# Interface chemistry of a minibinder against a bacterial PIN-family protein

The binder covers a largely helical surface of its target, a putative PIN-family toxin from a bacterial toxin-antitoxin system. This surface combines leucine and phenylalanine side chains with charged residues and a short loop.

Target sequence: MKIILDTNVILSAFLTHGLSSRVLDISIDKHELYISQWILDKLFNALTNKLTITLEDLLRVKNFTKNVFIQVKPEGEKPNICRDADDNHILWLATYIEADLIISGDKDLLDLIKYKNILIISPRDFMERYKE

Starting 68-residue minibinder: QEPPPLPASLAELLEEAYRHPALRRNLQAFFRSGDSGKEGFRAFRRAKREAVREAGFEEIFREYFRRQ

A model of the two together, with the target as the first chain:
Amino acid sequence: MKIILDTNVILSAFLTHGLSSRVLDISIDKHELYISQWILDKLFNALTNKLTITLEDLLRVKNFTKNVFIQVKPEGEKPNICRDADDNHILWLATYIEADLIISGDKDLLDLIKYKNILIISPRDFMERYKE
Amino acid sequence: QEPPPLPASLAELLEEAYRHPALRRNLQAFFRSGDSGKEGFRAFRRAKREAVREAGFEEIFREYFRRQ
């Protein structure tokens, strides 16, 4: 499956012990992970500004993301259906790559349930449906 | 009986986790290993489970994500 993780799911997978960490593990093993520069920039900004990681460790995170995610630059008209610009950028990437899943804990995205043919589910829902 | 209150936001939870020496060392060790494949991430997750237990963060994470 083609899967997009929102920034907070990626951060939680690294920093906490929970379902997001398990979701990332399964996705690395069995699925195709896609990311845009927008999501990468949000991830790197959180790591540097809130967690103050070193530049050396940031370079290692950049190498990890290059090895794990297929980086894509969306083209065409960006959706403008969500109040949060970050959510619209996630939908833009998802539409452009014809994603199967968006995995997020954000209620505004989850309340859509589905965008076009793209399912929007929580890490818990992913584990219930796709843990195998 | 004096557990700290649950963080109000995910950002606060992540900041508390990163401040703990055991959790910070676990994350830094993963990034510095250079093993970014599926086996490397699995080893990181196993080590993180132990670091979370040693740091006493199991209940805080469980309760925070239960509210999600």

All structures and binding outcomes here are computed, not measured. Each variant carries mutations in the binder and is compared with the parent sequence, the best design up to that point.

## The surface around target Phe14 and Leu15

As a result of mutating tyrosine 18 to histidine, much predicted affinity is lost. Tyr18, in the binder's first helix, rests against target Leu15, Leu51 and Ile53, whereas the variant cannot be placed reliably. A smaller, more polar ring probably covers these hydrophobic residues poorly.

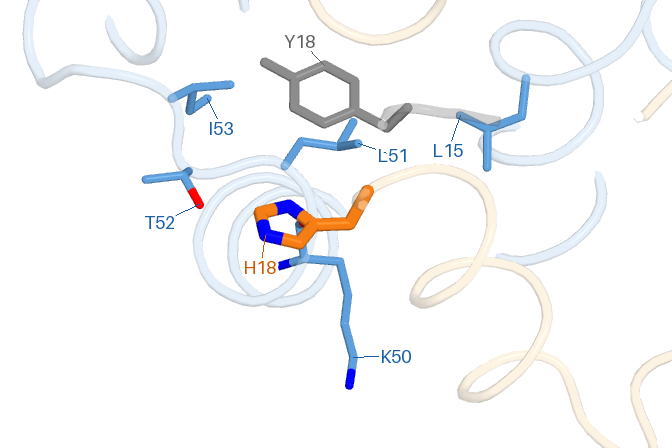
Tyrosine 18 to histidine near target Leu15, Leu51 and Ile53, with the old side chain gray, the new orange and target residues blue. These views use one predicted model apiece and draw its polar contacts as dashes; a bond that most other predictions lack is treated as absent in the text.

Under leucine 13 to glutamine and leucine 27 to methionine, computed affinity goes down. Binder Leu13 only grazes target Thr16, while Leu27, in the second helix, meets target Phe14 and Leu15. Added polarity or flexibility may be responsible, but the variant's position is uncertain and neither mutation is isolated.

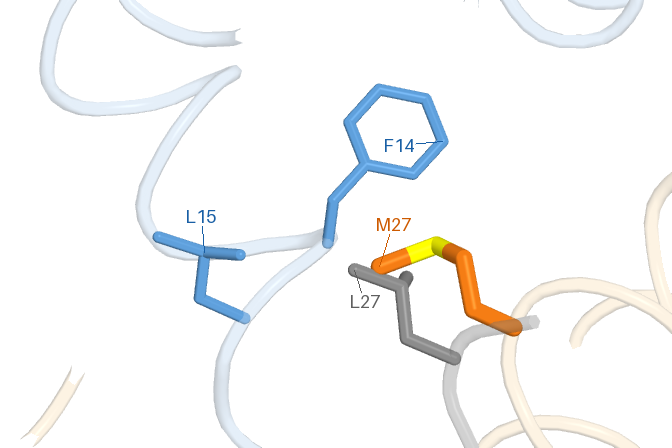
Leucine 27 to methionine beside target Phe14 and Leu15.

For the variant combining phenylalanine 31 to glutamine with lysine 48 to valine, the interface is predicted to bind worse. Binder Phe31 contacts target Phe14, Arg60 and Val61, and binder Lys48 hydrogen-bonds to target Ser21 and the backbone of Ala13 and Thr16. No dependable arrangement emerges, and lost packing or lost hydrogen bonds could each contribute.

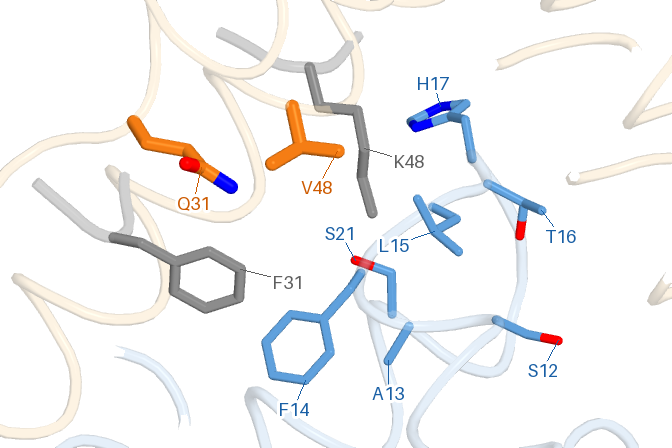
Phenylalanine 31 to glutamine and lysine 48 to valine, overlaid on the parent pose near target Ala13, Phe14 and Thr16.

The modelled grip of the variant with leucine 27 to lysine and phenylalanine 65 to tyrosine loosens. The first mutation puts a charge where leucine met target Phe14 and Leu15; the second adds a hydroxyl to a fourth-helix ring that touched target Thr16. Burying the charge seems the likelier cost, though no reliable structure confirms this.

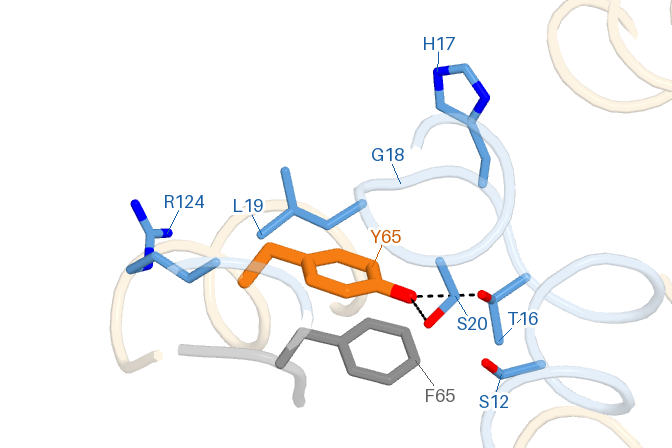
Phenylalanine 65 to tyrosine near target Thr16, His17 and Arg124.

## The patch around target Phe64

The complex with the phenylalanine 30 to glycine variant is predicted to be far weaker than that of the parent sequence. Binder Phe30 lies against target Phe14 and Phe64. Glycine removes this aromatic surface and may destabilize the second helix, and no clear binding mode remains.

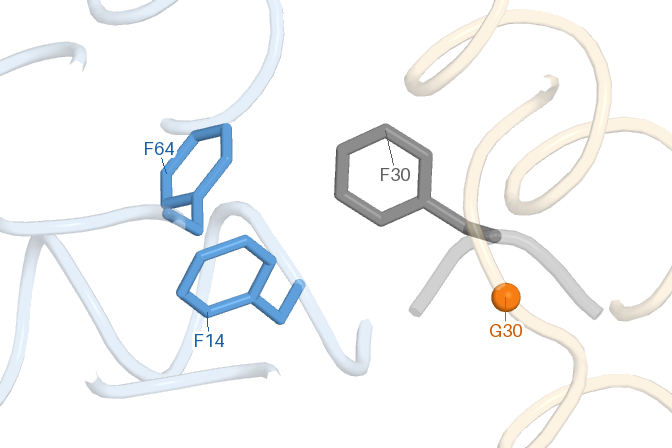
Phenylalanine 30 to glycine, overlaid on the parent pose beside target Phe14 and Phe64.

After mutation of phenylalanine 30 to histidine, the binder is expected to hold on far more loosely than the parent sequence does. Its placement is again uncertain. Since histidine retains a ring, the two target phenylalanines appear to need a larger or more hydrophobic partner.

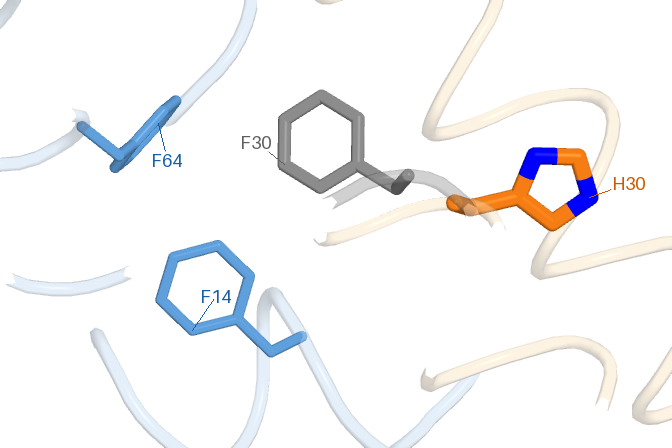
Phenylalanine 30 to histidine, overlaid on the parent pose beside target Phe14 and Phe64.

As a result of mutating serine 36 to leucine, predicted affinity is gained. In a binder loop, Ser36 touches target Phe64 and hydrogen-bonds to Asn67. Leucine keeps the Phe64 contact, bonds to Asn67 through backbone atoms and also reaches target Arg60, plausibly burying more nonpolar surface. This variant becomes the parent sequence.

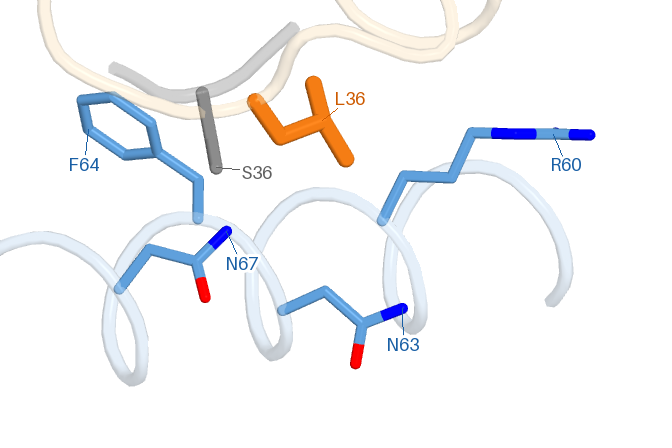
Serine 36 to leucine near target Arg60, Phe64 and Asn67.

## The target's Thr16 loop and Arg60 helix

Under leucine 14 to valine and phenylalanine 61 to leucine, modelled affinity goes down. Binder position 14 keeps target Leu11 but trades Leu15 for Ser12, while position 61 still meets target Thr16 and His17. Binder Val52 also loses target His17. The smaller side chains may fill the interface less well, though their effects cannot be separated.

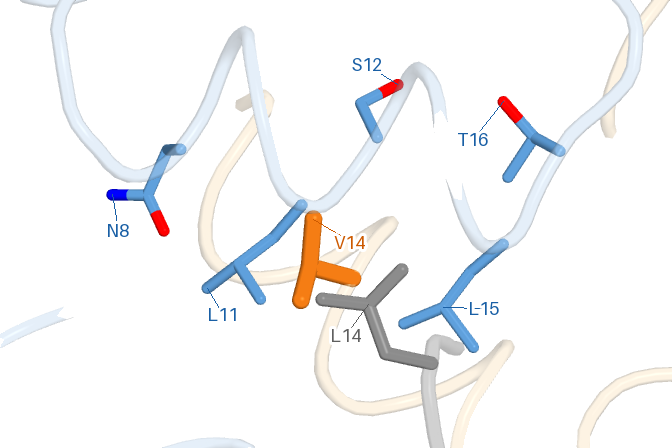
Leucine 14 to valine near target Leu11, Ser12 and Leu15.

For the phenylalanine 31 to methionine variant, predicted binding is about the same. In the current parent sequence, Phe31 sits against target Asp57, Arg60 and Val61. Methionine preserves these contacts and appears an adequate hydrophobic substitute, despite losing a backbone hydrogen bond to Arg60.

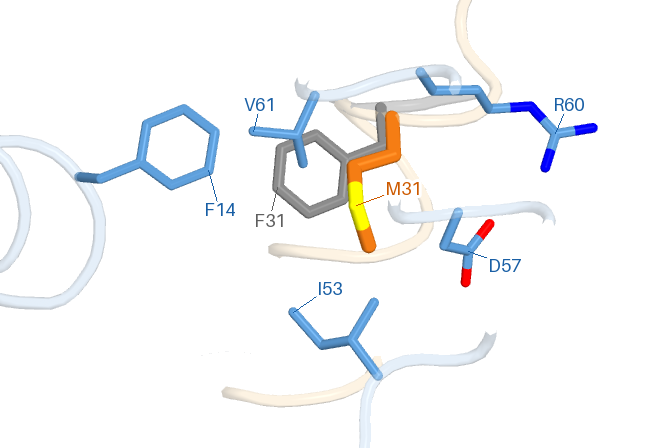
Phenylalanine 31 to methionine near target Asp57, Arg60 and Val61.

The computed grip of the lysine 48 to leucine variant loosens sharply. From the third helix, Lys48 donates hydrogen bonds to the backbone of target Ala13, Phe14 and Thr16. Leucine instead settles against target Phe14 and Leu15, and the binder shifts, parting its Tyr18 from Leu15. The lysine amine therefore seems to hold the binder in register.

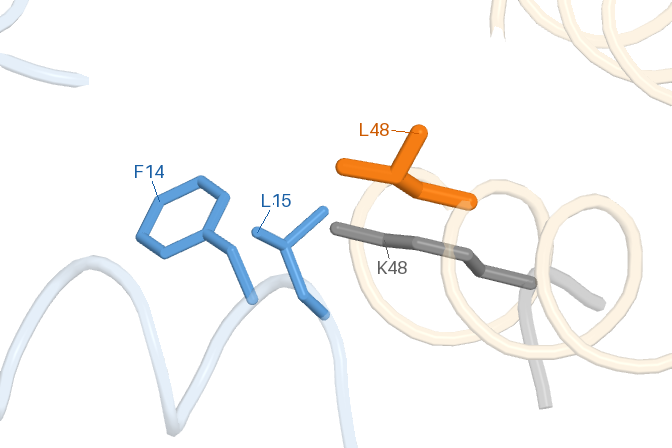
Lysine 48 to leucine beside target Phe14 and Leu15, with the old binder overlaid on the new pose.

The complex with the phenylalanine 31 to leucine variant is predicted to be tighter than that of the parent sequence. Like methionine, leucine retains target Asp57, Arg60 and Val61 without the backbone hydrogen bond. Here, however, binder Gln28 gains a hydrogen bond to Asp57 and binder Leu23 reaches target Leu15, suggesting that a compact, branched side chain seats the helix better. The mutation is carried forward.

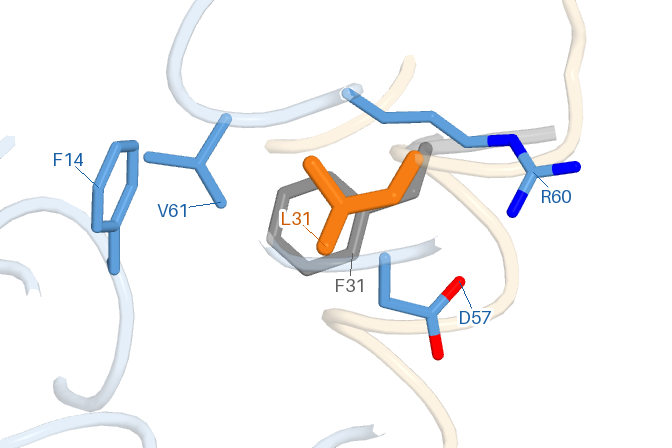
Phenylalanine 31 to leucine near target Asp57, Arg60 and Val61.

## The binder's first and third helices

After mutation of lysine 38 to arginine, the modelled binder holds on about as tightly as before. Both residues touch target Ile28 and Asp29. Arginine forms a salt bridge with Asp29, as lysine does in the starting design, so either cation seems to serve. Lys38 stays.

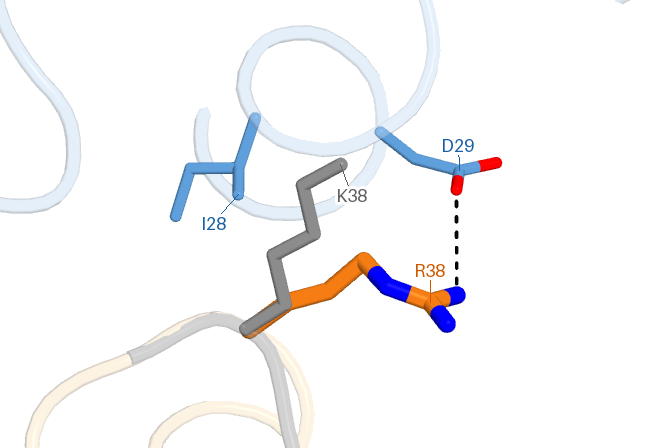
Lysine 38 to arginine beside target Ile28 and Asp29.

As a result of mutating leucine 14 to phenylalanine, predicted affinity is neither gained nor lost. The ring keeps target Leu11, Ser12 and Leu15 and exchanges Asn8 for Thr16. Binder Tyr18 gains a hydrogen bond to the Leu15 backbone, while binder Glu15 loses a salt bridge to target Lys50. These changes may cancel, and Leu14 is retained.

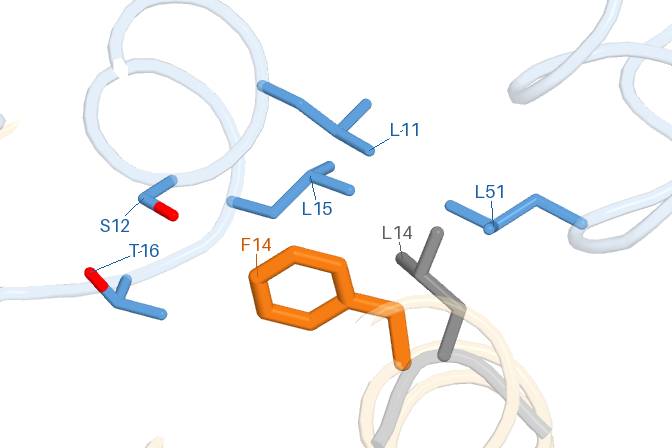
Leucine 14 to phenylalanine near target Leu11, Leu15 and Thr16, with the old binder overlaid on the new pose.

Under glutamate 16 to alanine and alanine 47 to glycine, computed affinity goes up. Neither position has a consistent target contact before or after. Binder Phe65 gains target Thr16 while some first-helix contacts lapse, which does not clearly explain the improvement. Both mutations enter the parent sequence, with their separate contributions unknown.

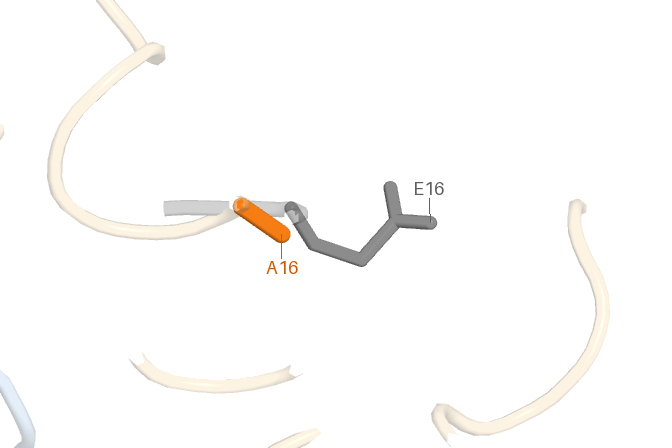
Glutamate 16 to alanine, with the old binder overlaid on the new pose and no target residue close enough to draw.

## Charged and nonpolar contacts across the binder's helices

For the leucine 31 to lysine variant, the interface is predicted to bind far worse. Leucine contacts target Asp57, Arg60 and Val61, but the variant has no trustworthy placement. Although Asp57 might attract lysine, a charge beside cationic Arg60 and nonpolar Val61 is probably too costly.

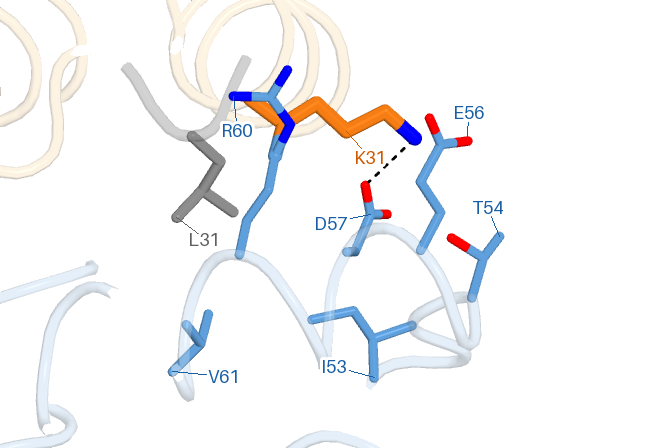
Leucine 31 to lysine near target Asp57, Arg60 and Val61.

The modelled grip of the variant with glycine 37 to valine and arginine 45 to aspartate loosens greatly. Binder Arg45 hydrogen-bonds to target Ser21 and forms a salt bridge with Asp25, which aspartate would likely repel. Binder Gly37 only brushes target Phe64, Asn67 and Val68, but valine could strain its loop. With the complex unresolved, either mutation could be responsible.

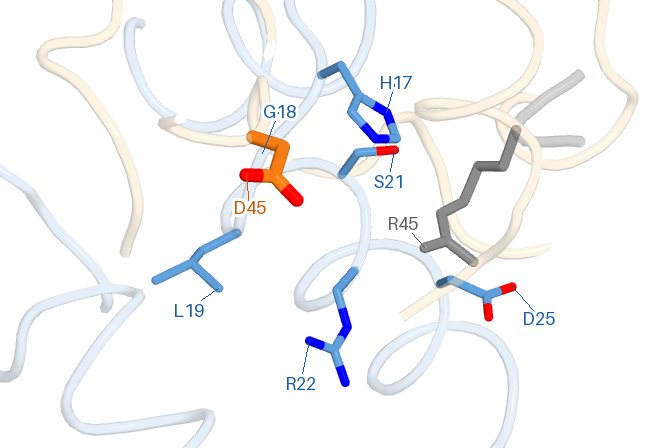
Arginine 45 to aspartate, overlaid on the parent pose near target Ser21, Arg22 and Asp25.

The complex with the phenylalanine 44 to methionine variant is computed to be much weaker than that of the parent sequence. Binder Phe44 rests on target Phe14, and its replacement leaves no convincing bound structure. Because methionine is also hydrophobic, the rigid aromatic face probably matters.

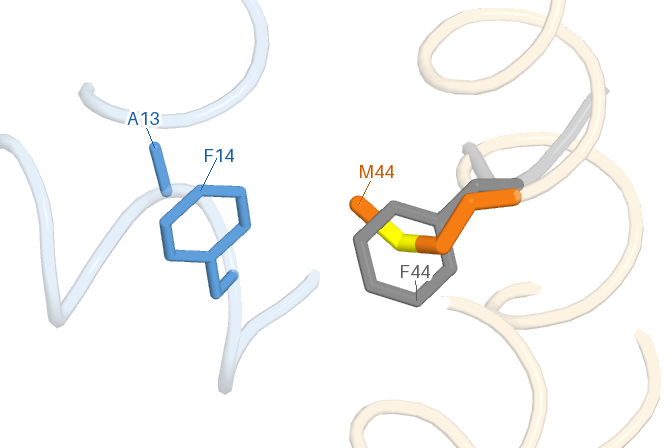
Phenylalanine 44 to methionine beside target Ala13 and Phe14.

After mutation of valine 52 to alanine and phenylalanine 61 to histidine, the binder is expected to hold on more loosely. Both positions still touch target His17, and position 61 keeps target Thr16. However, binder Leu13 and Phe65 lose Thr16, and binder Arg45 loses its hydrogen bond to target Ser21. Thinner nonpolar cover over the target loop may account for the combined effect.

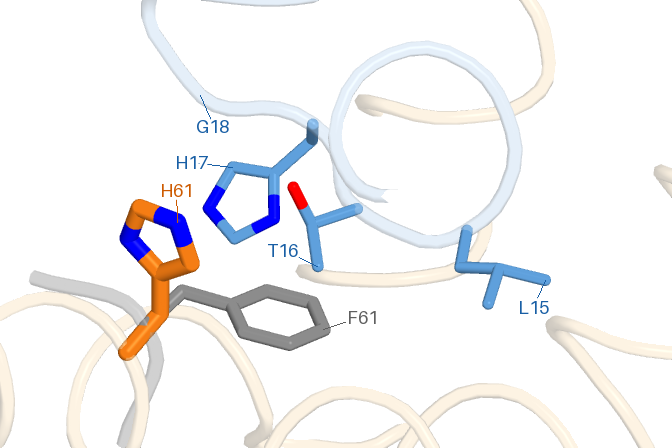
Phenylalanine 61 to histidine near target Thr16 and His17.

As a result of mutating leucine 14 to lysine and lysine 38 to glutamate, much predicted affinity is lost. The first introduces charge where leucine met target Leu11 and Leu15, and the second reverses the charge paired with target Asp29. Either could be disruptive, and the variant cannot be positioned with confidence.

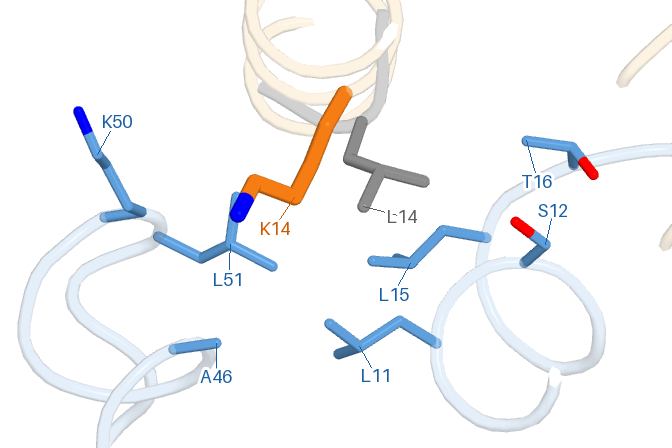
Leucine 14 to lysine, overlaid on the parent pose near target Leu11 and Leu15.

## The interface as a whole

The best design combines glutamate 16 to alanine, phenylalanine 31 to leucine, serine 36 to leucine and alanine 47 to glycine. It is predicted to bind far better than the starting design, through a confidently modelled interface.

Final sequence: QEPPPLPASLAELLEAAYRHPALRRNLQAFLRSGDLGKEGFRAFRRGKREAVREAGFEEIFREYFRRQ

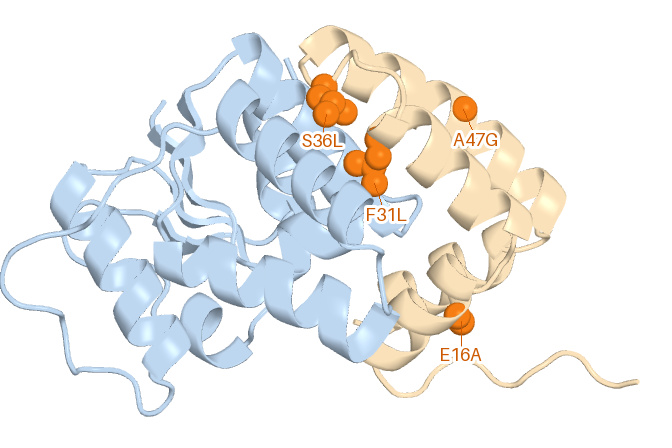
The final complex, with the target pale blue, the binder pale orange and side chains that differ from the start as orange spheres.

The predictions favor large aromatic side chains over the target's hydrophobic surface: binder Tyr18 on target Leu15 and Leu51, binder Phe30 on target Phe64, and binder Phe44 on target Phe14. Leucine is preferred at binder positions 31 and 36, while position 14 accepts leucine or phenylalanine.

Among polar contacts, they favor binder Lys48 bonding to the target backbone around Thr16. Less certainly, since the charge reversals come in paired mutations, they favor cations at binder positions 38 and 45, facing target Asp29 and Asp25. They disfavor histidine at binder positions 18 and 30, glycine at 30, lysine at 31, methionine at 44 and leucine at 48. Paired mutations also caution against charge at binder positions 14 and 27, and against smaller or more polar side chains at 52 and 61.